Nanobody design against a bacterial MerR family transcriptional regulator

Target sequence: MESHLSIDEASRRTGLTAYTLRYYERIGLLAPVGRAAGGQRRYAASDMAWIEFLLRLRTTRMPIGKMQAFARLRSAGDATVPERRQMLEEHLSDVLAEIEAMRQSAAALQDKIAYYRAFAQSPAAA

Starting nanobody, numbered sequentially along the chain: QVQLQESGGGLVQAGGSLRLSCAASGSIANADFMGWYRQAPGKQREFVAISVGGFTLYAGSVKGRFTISRDNAKNTVYLQMNSLEPEDTAVYYCNVKIDGENYWGQGTQVTVSA

Predicted structure:
Amino acid sequence: MESHLSIDEASRRTGLTAYTLRYYERIGLLAPVGRAAGGQRRYAASDMAWIEFLLRLRTTRMPIGKMQAFARLRSAGDATVPERRQMLEEHLSDVLAEIEAMRQSAAALQDKIAYYRAFAQSPAAA
Amino acid sequence: QVQLQESGGGLVQAGGSLRLSCAASGSIANADFMGWYRQAPGKQREFVAISVGGFTLYAGSVKGRFTISRDNAKNTVYLQMNSLEPEDTAVYYCNVKIDGENYWGQGTQVTVSA
């Protein structure tokens, strides 16, 4: 029997609140998940894998509207694989540009720290 | 049932421009997604430009040269095609998905001569 998770178990595993998991379903990031006889949500392994991928998109700062477009394309099946691949390629390009911008900012901070270190050693330090 | 009719294709020299139109027989305001696809002789159909939930995506080969737009009042989707190249020669199809149903036009031929 394949293991299924309750919403509380999925919440603990993903770090998302139960409210956020229900919200993701409502806005179409998740397809409606299976339900037990009593109506409780049951998360399959495939649901958990998809949620983990969505978290990667969120962590890399994909805008929510773009994540929704990606999910809509995914729900249309394999015919949209080329579109989805290109969306991820473009997102990766944006992520790499952000990494370079962050590296440059870190370098600027290092320069400022060096300036303040030298300034503090000056007799006229202000 | 929605019917789609493409127009605006034709013969154009490389570097030229064309504007394709896709007139729908009903409202497209609630479309799940809409877009343009093309198929060159002997090749598989490929996406050109799509609009999904307000997000627009272009195939890499046309990015910067083509622009998808729409006019909801006229129930029409457009593809502005600039800086055309011979490799853009294909039949262009309009696709609209409404309430889980895909609708396709019959296509319009675009031929770009060297």

All structures here, and every gain, loss or tie in binding, are computed estimates rather than measurements.

1. The first mutant makes four edits to the nanobody: I50Y, F55Y, L57Y and K97N. In CDR2, I50 rests on target L73 and E83, F55 on target K66, A69 and M87, and L57 on target E83, Q86 and M87; K97 in CDR3 grazes target A76. With these edits, predicted binding appears diminished, and the starting design stays. No reliable pose emerges. Three tyrosines may crowd the target's helices, but no single edit can be blamed.

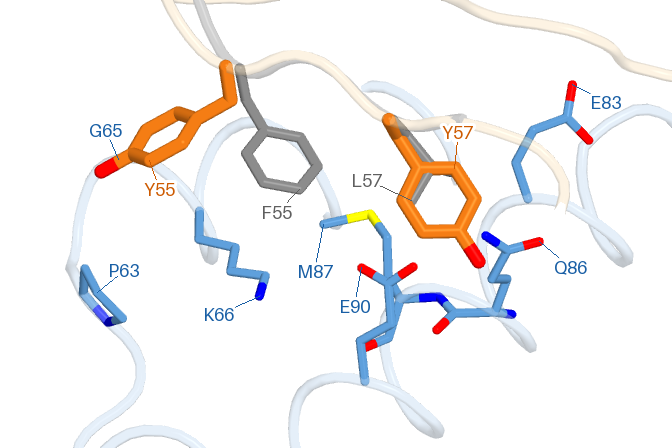
L57Y and F55Y overlaid on the earlier pose near target K66, E83, Q86 and M87, with old side chains gray, new ones orange and target residues blue. These views use one predicted model apiece and draw its polar contacts as dashes; the text goes by what most predictions agree on, which may be fewer bonds.

2. This mutant combines F55W, L57P, Y58R and A59V in CDR2. F55 and L57 share target M87, the Y58 backbone hydrogen-bonds to target Q86, and A59 brushes that same glutamine. Predicted affinity after these edits stands below that of the starting design. The binding mode is uncertain; proline may distort the neighboring backbone, among other possible causes.

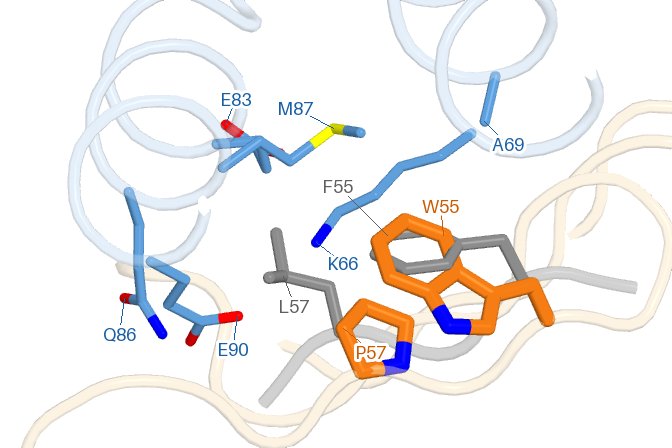
F55W and L57P overlaid on the earlier pose near target K66, A69, Q86 and M87.

3. N102W replaces a CDR3 asparagine that has no lasting contact with the target. In this mutant, recognition of the target is predicted to be better, and it becomes the best design so far. W102 lies against target A76. The added nonpolar contact probably outweighs the loss of a backbone hydrogen bond from binder G60 to target Q86.

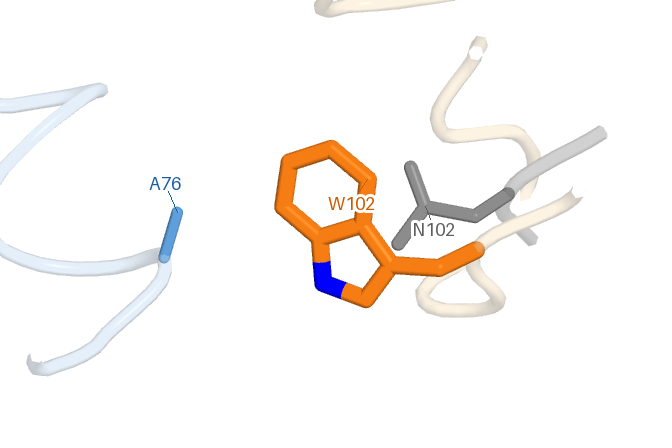
N102W beside target A76.

4. F33N and Y58T replace a CDR1 ring that leans on target L73 and the residue whose backbone bonds to target Q86. Grafting them onto the best design so far greatly loosens its modelled grip. The mutant cannot be placed reliably. A small amide would cover leucine poorly, though the threonine may also contribute.

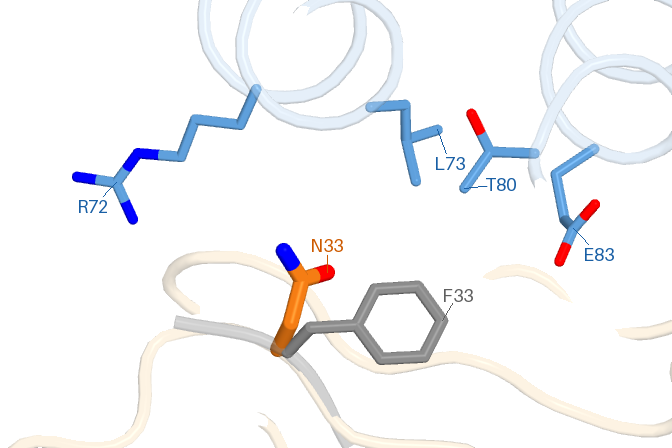
F33N overlaid on the earlier pose near target R72, L73, T80 and E83.

5. V52A and G53N alter adjacent CDR2 positions. V52 nestles among target A69, R72 and L73, while G53 only just reaches the arginine. In their presence, computed binding appears diminished. No dependable structure shows why, but alanine may underfill the space that valine occupies.

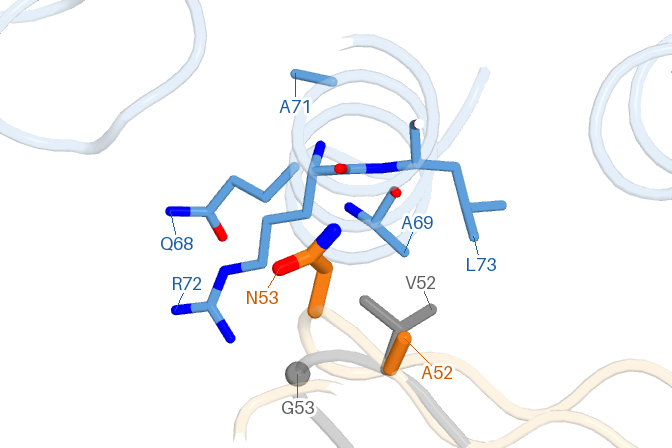
V52A and G53N overlaid on the earlier pose near target Q68, A69, R72 and L73.

6. I50P puts proline in place of the isoleucine that meets target L73 and E83. Expected affinity after the edit stands far below that of the best design so far. The pose is unresolved. Proline removes a backbone hydrogen-bond donor and plausibly disturbs the strand leading into the CDR2 turn.

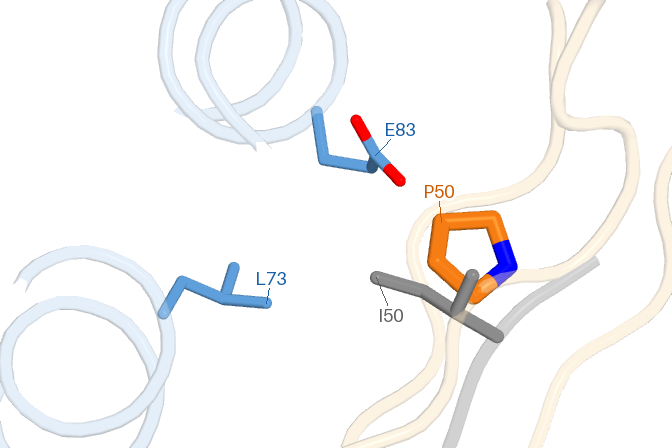
I50P overlaid on the earlier pose near target L73 and E83.

7. Y58Q changes a residue that holds target Q86 through its backbone. In this mutant, predicted recognition is intact but no better, so the edit is not kept. Q58 makes the same hydrogen bond, and binder G60 regains its own to the same glutamine. A main-chain contact presumably has little need of the tyrosine ring.

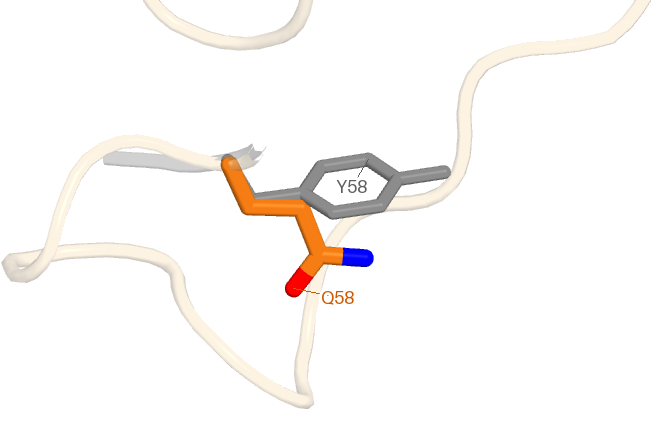
Y58Q, with no target residue near enough to draw.

8. F55L removes the ring lying across target K66, A69 and M87. Adding it to the best design so far leaves the modelled grip about unchanged, and F55 stays. The pose shifts, bringing L55 onto target Q68 and A69. Binder F47 trades target P82 for M87, and the backbones of binder F47 and G53 gain hydrogen bonds to target Q86 and R72, respectively. Binder I50 leaves target L73, and binder L57 leaves target E83, so gains and losses seem to cancel.

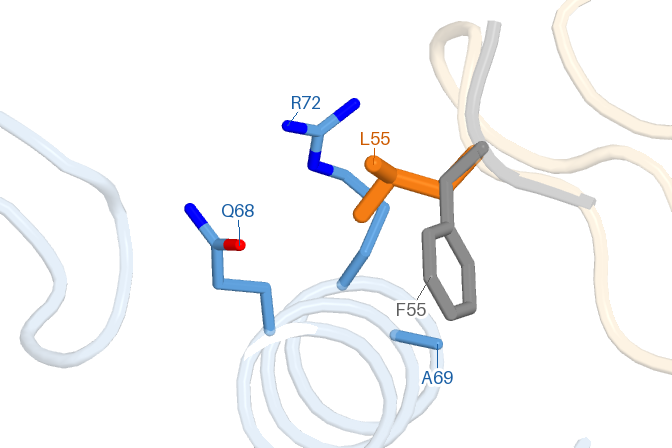
F55L near target Q68, A69 and R72, with the old binder overlaid on the new pose.

9. I50K comes with K97P. I50 sits against target L73 and E83, and K97 skims target S75 and A76. With both edits present, predicted binding appears sharply diminished. No trustworthy pose results. Lysine could in principle pair with the glutamate, but burying its charge may be costly, and proline may deform CDR3.

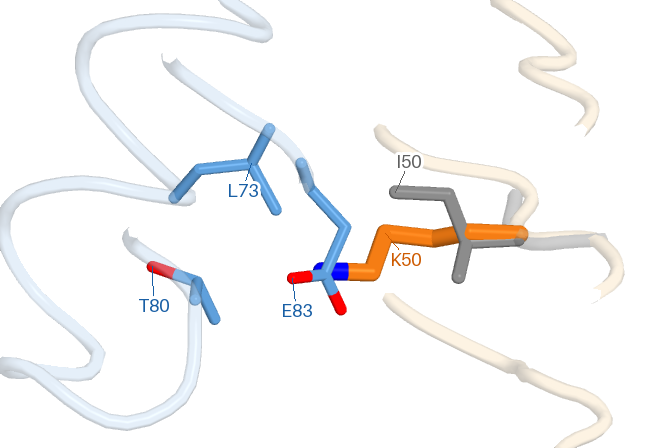
I50K overlaid on the earlier pose near target L73, T80 and E83.

10. V52T swaps a methyl for a hydroxyl in the side chain tucked among target A69, R72 and L73. Computed affinity after V52T stands far below that of the best design so far. The new contacts are uncertain. Since the two residues are nearly the same shape, the likely cost is a polar group buried without a partner.

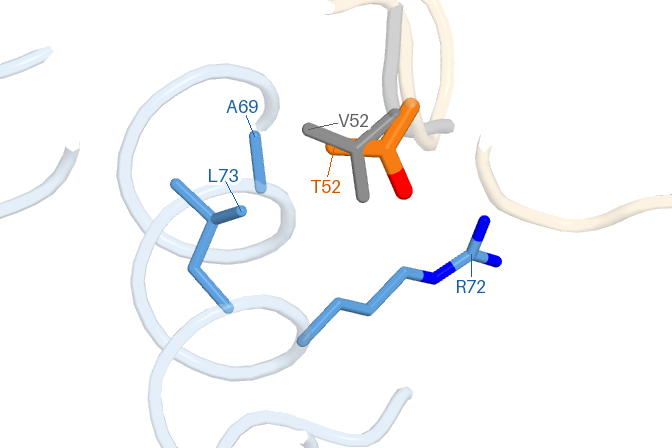
V52T overlaid on the earlier pose near target A69, R72 and L73.

11. I50V shortens the side chain on target L73 and E83, and G53D adds an acid where glycine grazes target R72. In this mutant, recognition is predicted to be much poorer. The model settles on no clear pose, so nothing supports a salt bridge to the arginine. Either reduced packing or the cost of stripping water from aspartate could be responsible.

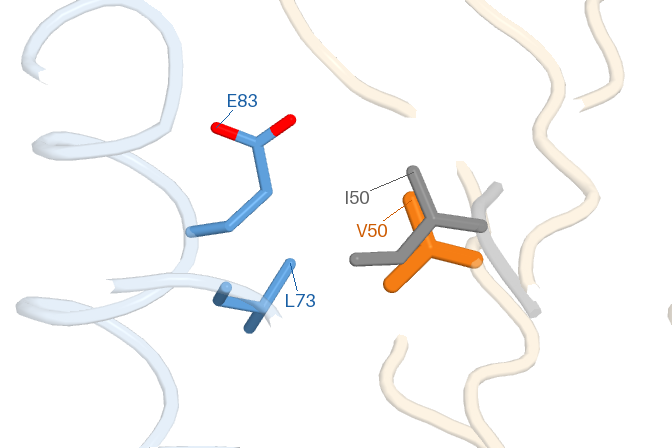
I50V beside target L73 and E83.

12. L57Y, now alone, enlarges the leucine resting on target E83 and M87. Grafting it onto the best design so far greatly loosens the predicted grip. Its placement is unreliable, but the result suggests that a long, rigid ring does not fit against this target helix.

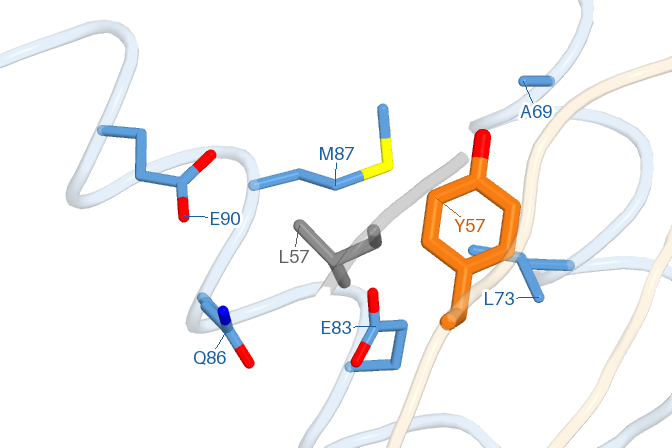
L57Y among target E83, Q86, M87 and E90.

13. G53E and Y58F change the glycine at the edge of target R72 and the tyrosine whose backbone bonds to target Q86. In their presence, modelled binding appears severely diminished, and no convincing pose is found. Because binder position 58 tolerates glutamine, suspicion falls on the glutamate. Both mutants with an acid at 53 fare badly, although neither isolates it.

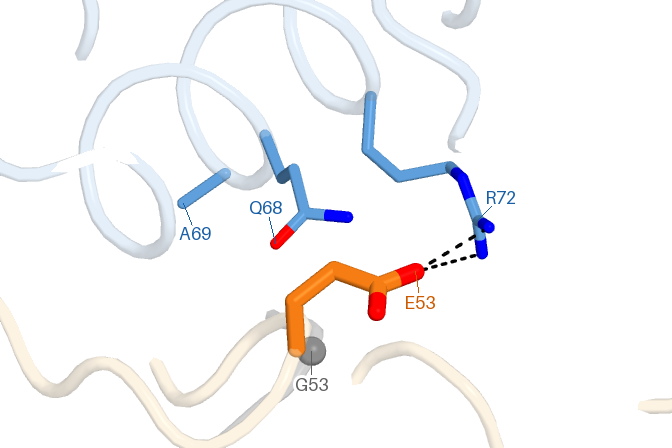
G53E near target Q68, A69 and R72.

14. I50T and L57I change two residues that flank target E83 and also touch target L73 and M87, respectively. Predicted affinity afterward stands about level with that of the best design so far, and neither is kept. T50 hydrogen-bonds to target E83, which probably compensates for its polarity, while I57 lies on target Q86 and M87. Binder F33 gains target R72 and A76, binder W102 loses that alanine, and the backbone bond to target Q86 passes from binder Y58 to G60.

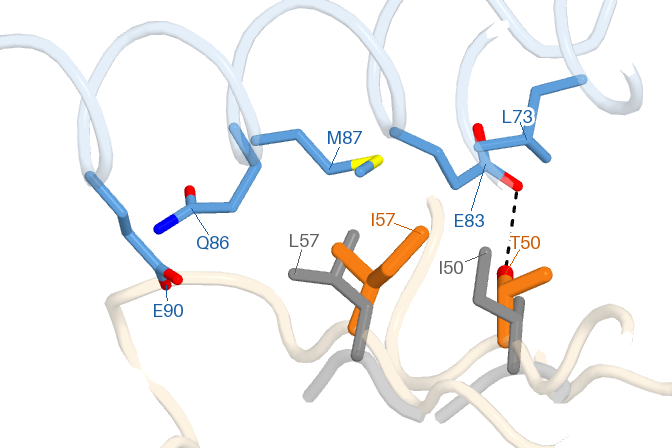
L57I and I50T near target L73, E83, Q86 and M87.

15. F55Y adds a hydroxyl to the ring on target K66, A69 and M87, and K97Y replaces the lysine skimming target S75 and A76. In this mutant, predicted recognition is far better, making it the best design so far. Y55 keeps the same partners, and Y97 settles on target A76. Binder F33 gains target A76 and T80, binder W102 reaches target A79, and binder I50 loses target L73. Fuller aromatic cover around target A76 may explain the gain, though the two edits are not separated.

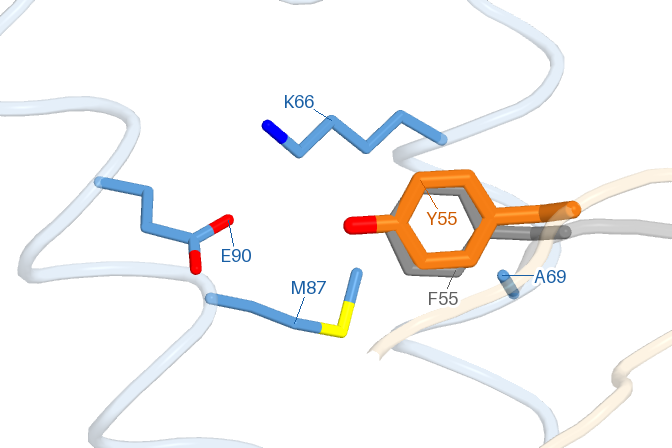
F55Y near target K66, A69, M87 and E90.

16. This mutant carries N30D and A31V in CDR1 with G53V and T56L in CDR2. Of the old residues, only G53 keeps even a light touch, on target R72. Adding the set improves the modelled grip, and it is carried forward. V53 fits against target Q68, A69 and R72, while the other three new residues make no persistent contact. Binder D32 gains a salt bridge to target R72, as binder F33, I50 and L57 lose target T80, E83 and Q86, respectively. The new packing and charge pair plausibly help, but credit belongs to the set.

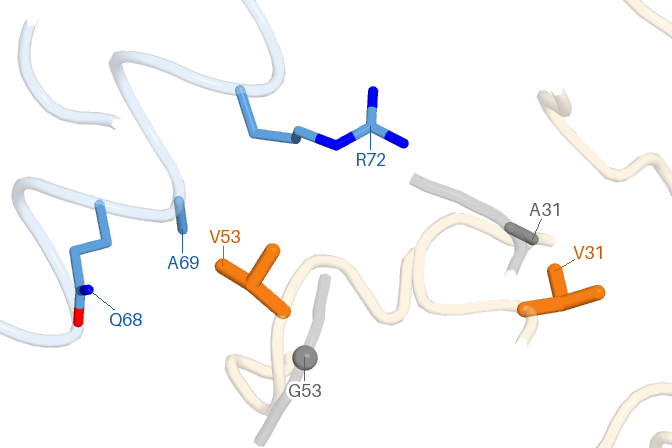
G53V and A31V, shown with target Q68, A69 and R72.

17. F33H, M34V, I98L and W102Q come together. F33 covers target R72, L73 and A76, W102 now rests on target T80, and M34 and I98 have no stable contact. Expected affinity after these edits stands below that of the best design so far. H33 merely brushes target L73 and A76, Q102 hardly reaches target A79, and the other two stay off the interface. Losing two broad nonpolar surfaces is the likely cause.

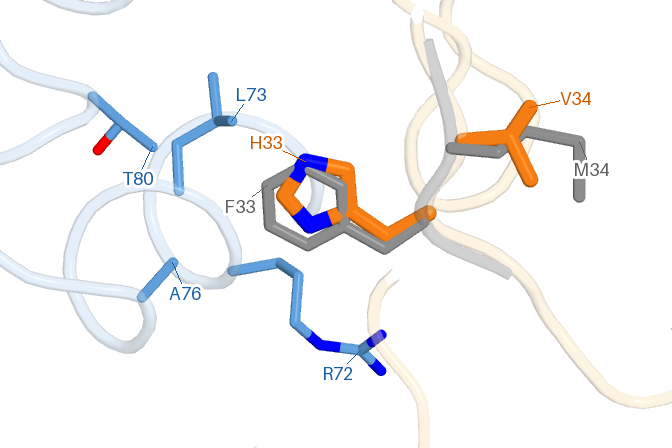
F33H and M34V, shown with target R72, L73, A76 and T80.

18. The edits are D32M, F33R, Y55I and Y58N. D32 pairs with target R72 next to the F33 ring, Y55 now hydrogen-bonds to target K66 as well as packing there, and the Y58 backbone holds target Q86. With these edits, predicted binding appears greatly diminished. The geometry is unresolved, but removing an acid and adding a positive charge beside the target arginine could well cause repulsion.

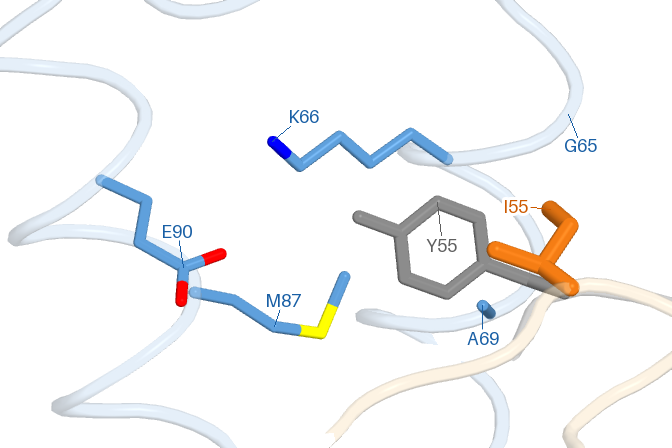
Y55I overlaid on the earlier pose near target K66, A69 and M87.

19. This mutant combines F33I, V53Y, Y55Q and W102F. F33 contacts target R72, L73 and A76; V53, target Q68, A69 and R72; Y55, target K66, A69 and M87; and W102, target T80. Recognition in the mutant is predicted to be much poorer. I33 loses target A76 and Y53 loses target A69. Q55 picks up target G65 but gives up target M87 and the hydrogen bond to target K66. These losses apparently outweigh new contacts from binder F102 to target A76, binder I50 to target L73 and E83, and binder Y97 to target R72.

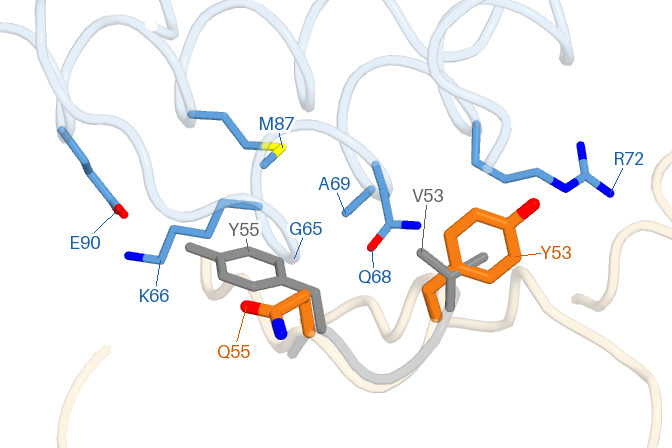
Y55Q and V53Y near target K66, Q68, A69, R72 and M87.

The best design overall is mutant 16, which carries N30D, A31V, G53V, F55Y, T56L, K97Y and N102W. It is predicted to bind far better than the starting nanobody, and its interface is modelled with confidence.

Final sequence: QVQLQESGGGLVQAGGSLRLSCAASGSIADVDFMGWYRQAPGKQREFVAISVVGYLLYAGSVKGRFTISRDNAKNTVYLQMNSLEPEDTAVYYCNVYIDGEWYWGQGTQVTVSA

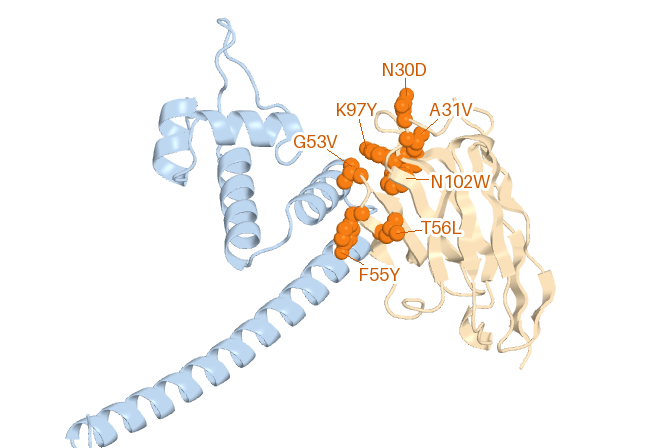
The whole final complex, with the target pale blue, the binder pale orange and side chains that differ from the start as orange spheres.

The predictions favor a binder that covers the target's helical surface from K66 to A76 with nonpolar and aromatic side chains. Binder valines at 52 and 53 sit around target A69 and R72, F33 spans target R72, L73 and A76, and Y55 bridges target K66 and M87. In CDR3, Y97 and W102 extend the cover to target A76 and the loop residue T80, though only the tryptophan's benefit is shown by a single edit. Along the target helix from P82 to E90, the models favor a branched aliphatic residue at binder 57, beside framework F47.

Polar contacts complete the predicted interface: binder D32 and K63 form salt bridges with target R72 and E90, binder Y37 hydrogen-bonds to target E83, and the backbone at binder 58, whether tyrosine or glutamine, bonds to target Q86. The framework contacts are not tested by any edit.

The predictions most clearly disfavor proline at binder 50, threonine at 52 and tyrosine at 57. On the weaker evidence of combined edits, they also disfavor acids or asparagine at 53 and replacing the phenylalanine at 33. A polar group within the packed surface seems acceptable mainly where it finds a partner, as threonine at binder 50 does in target E83.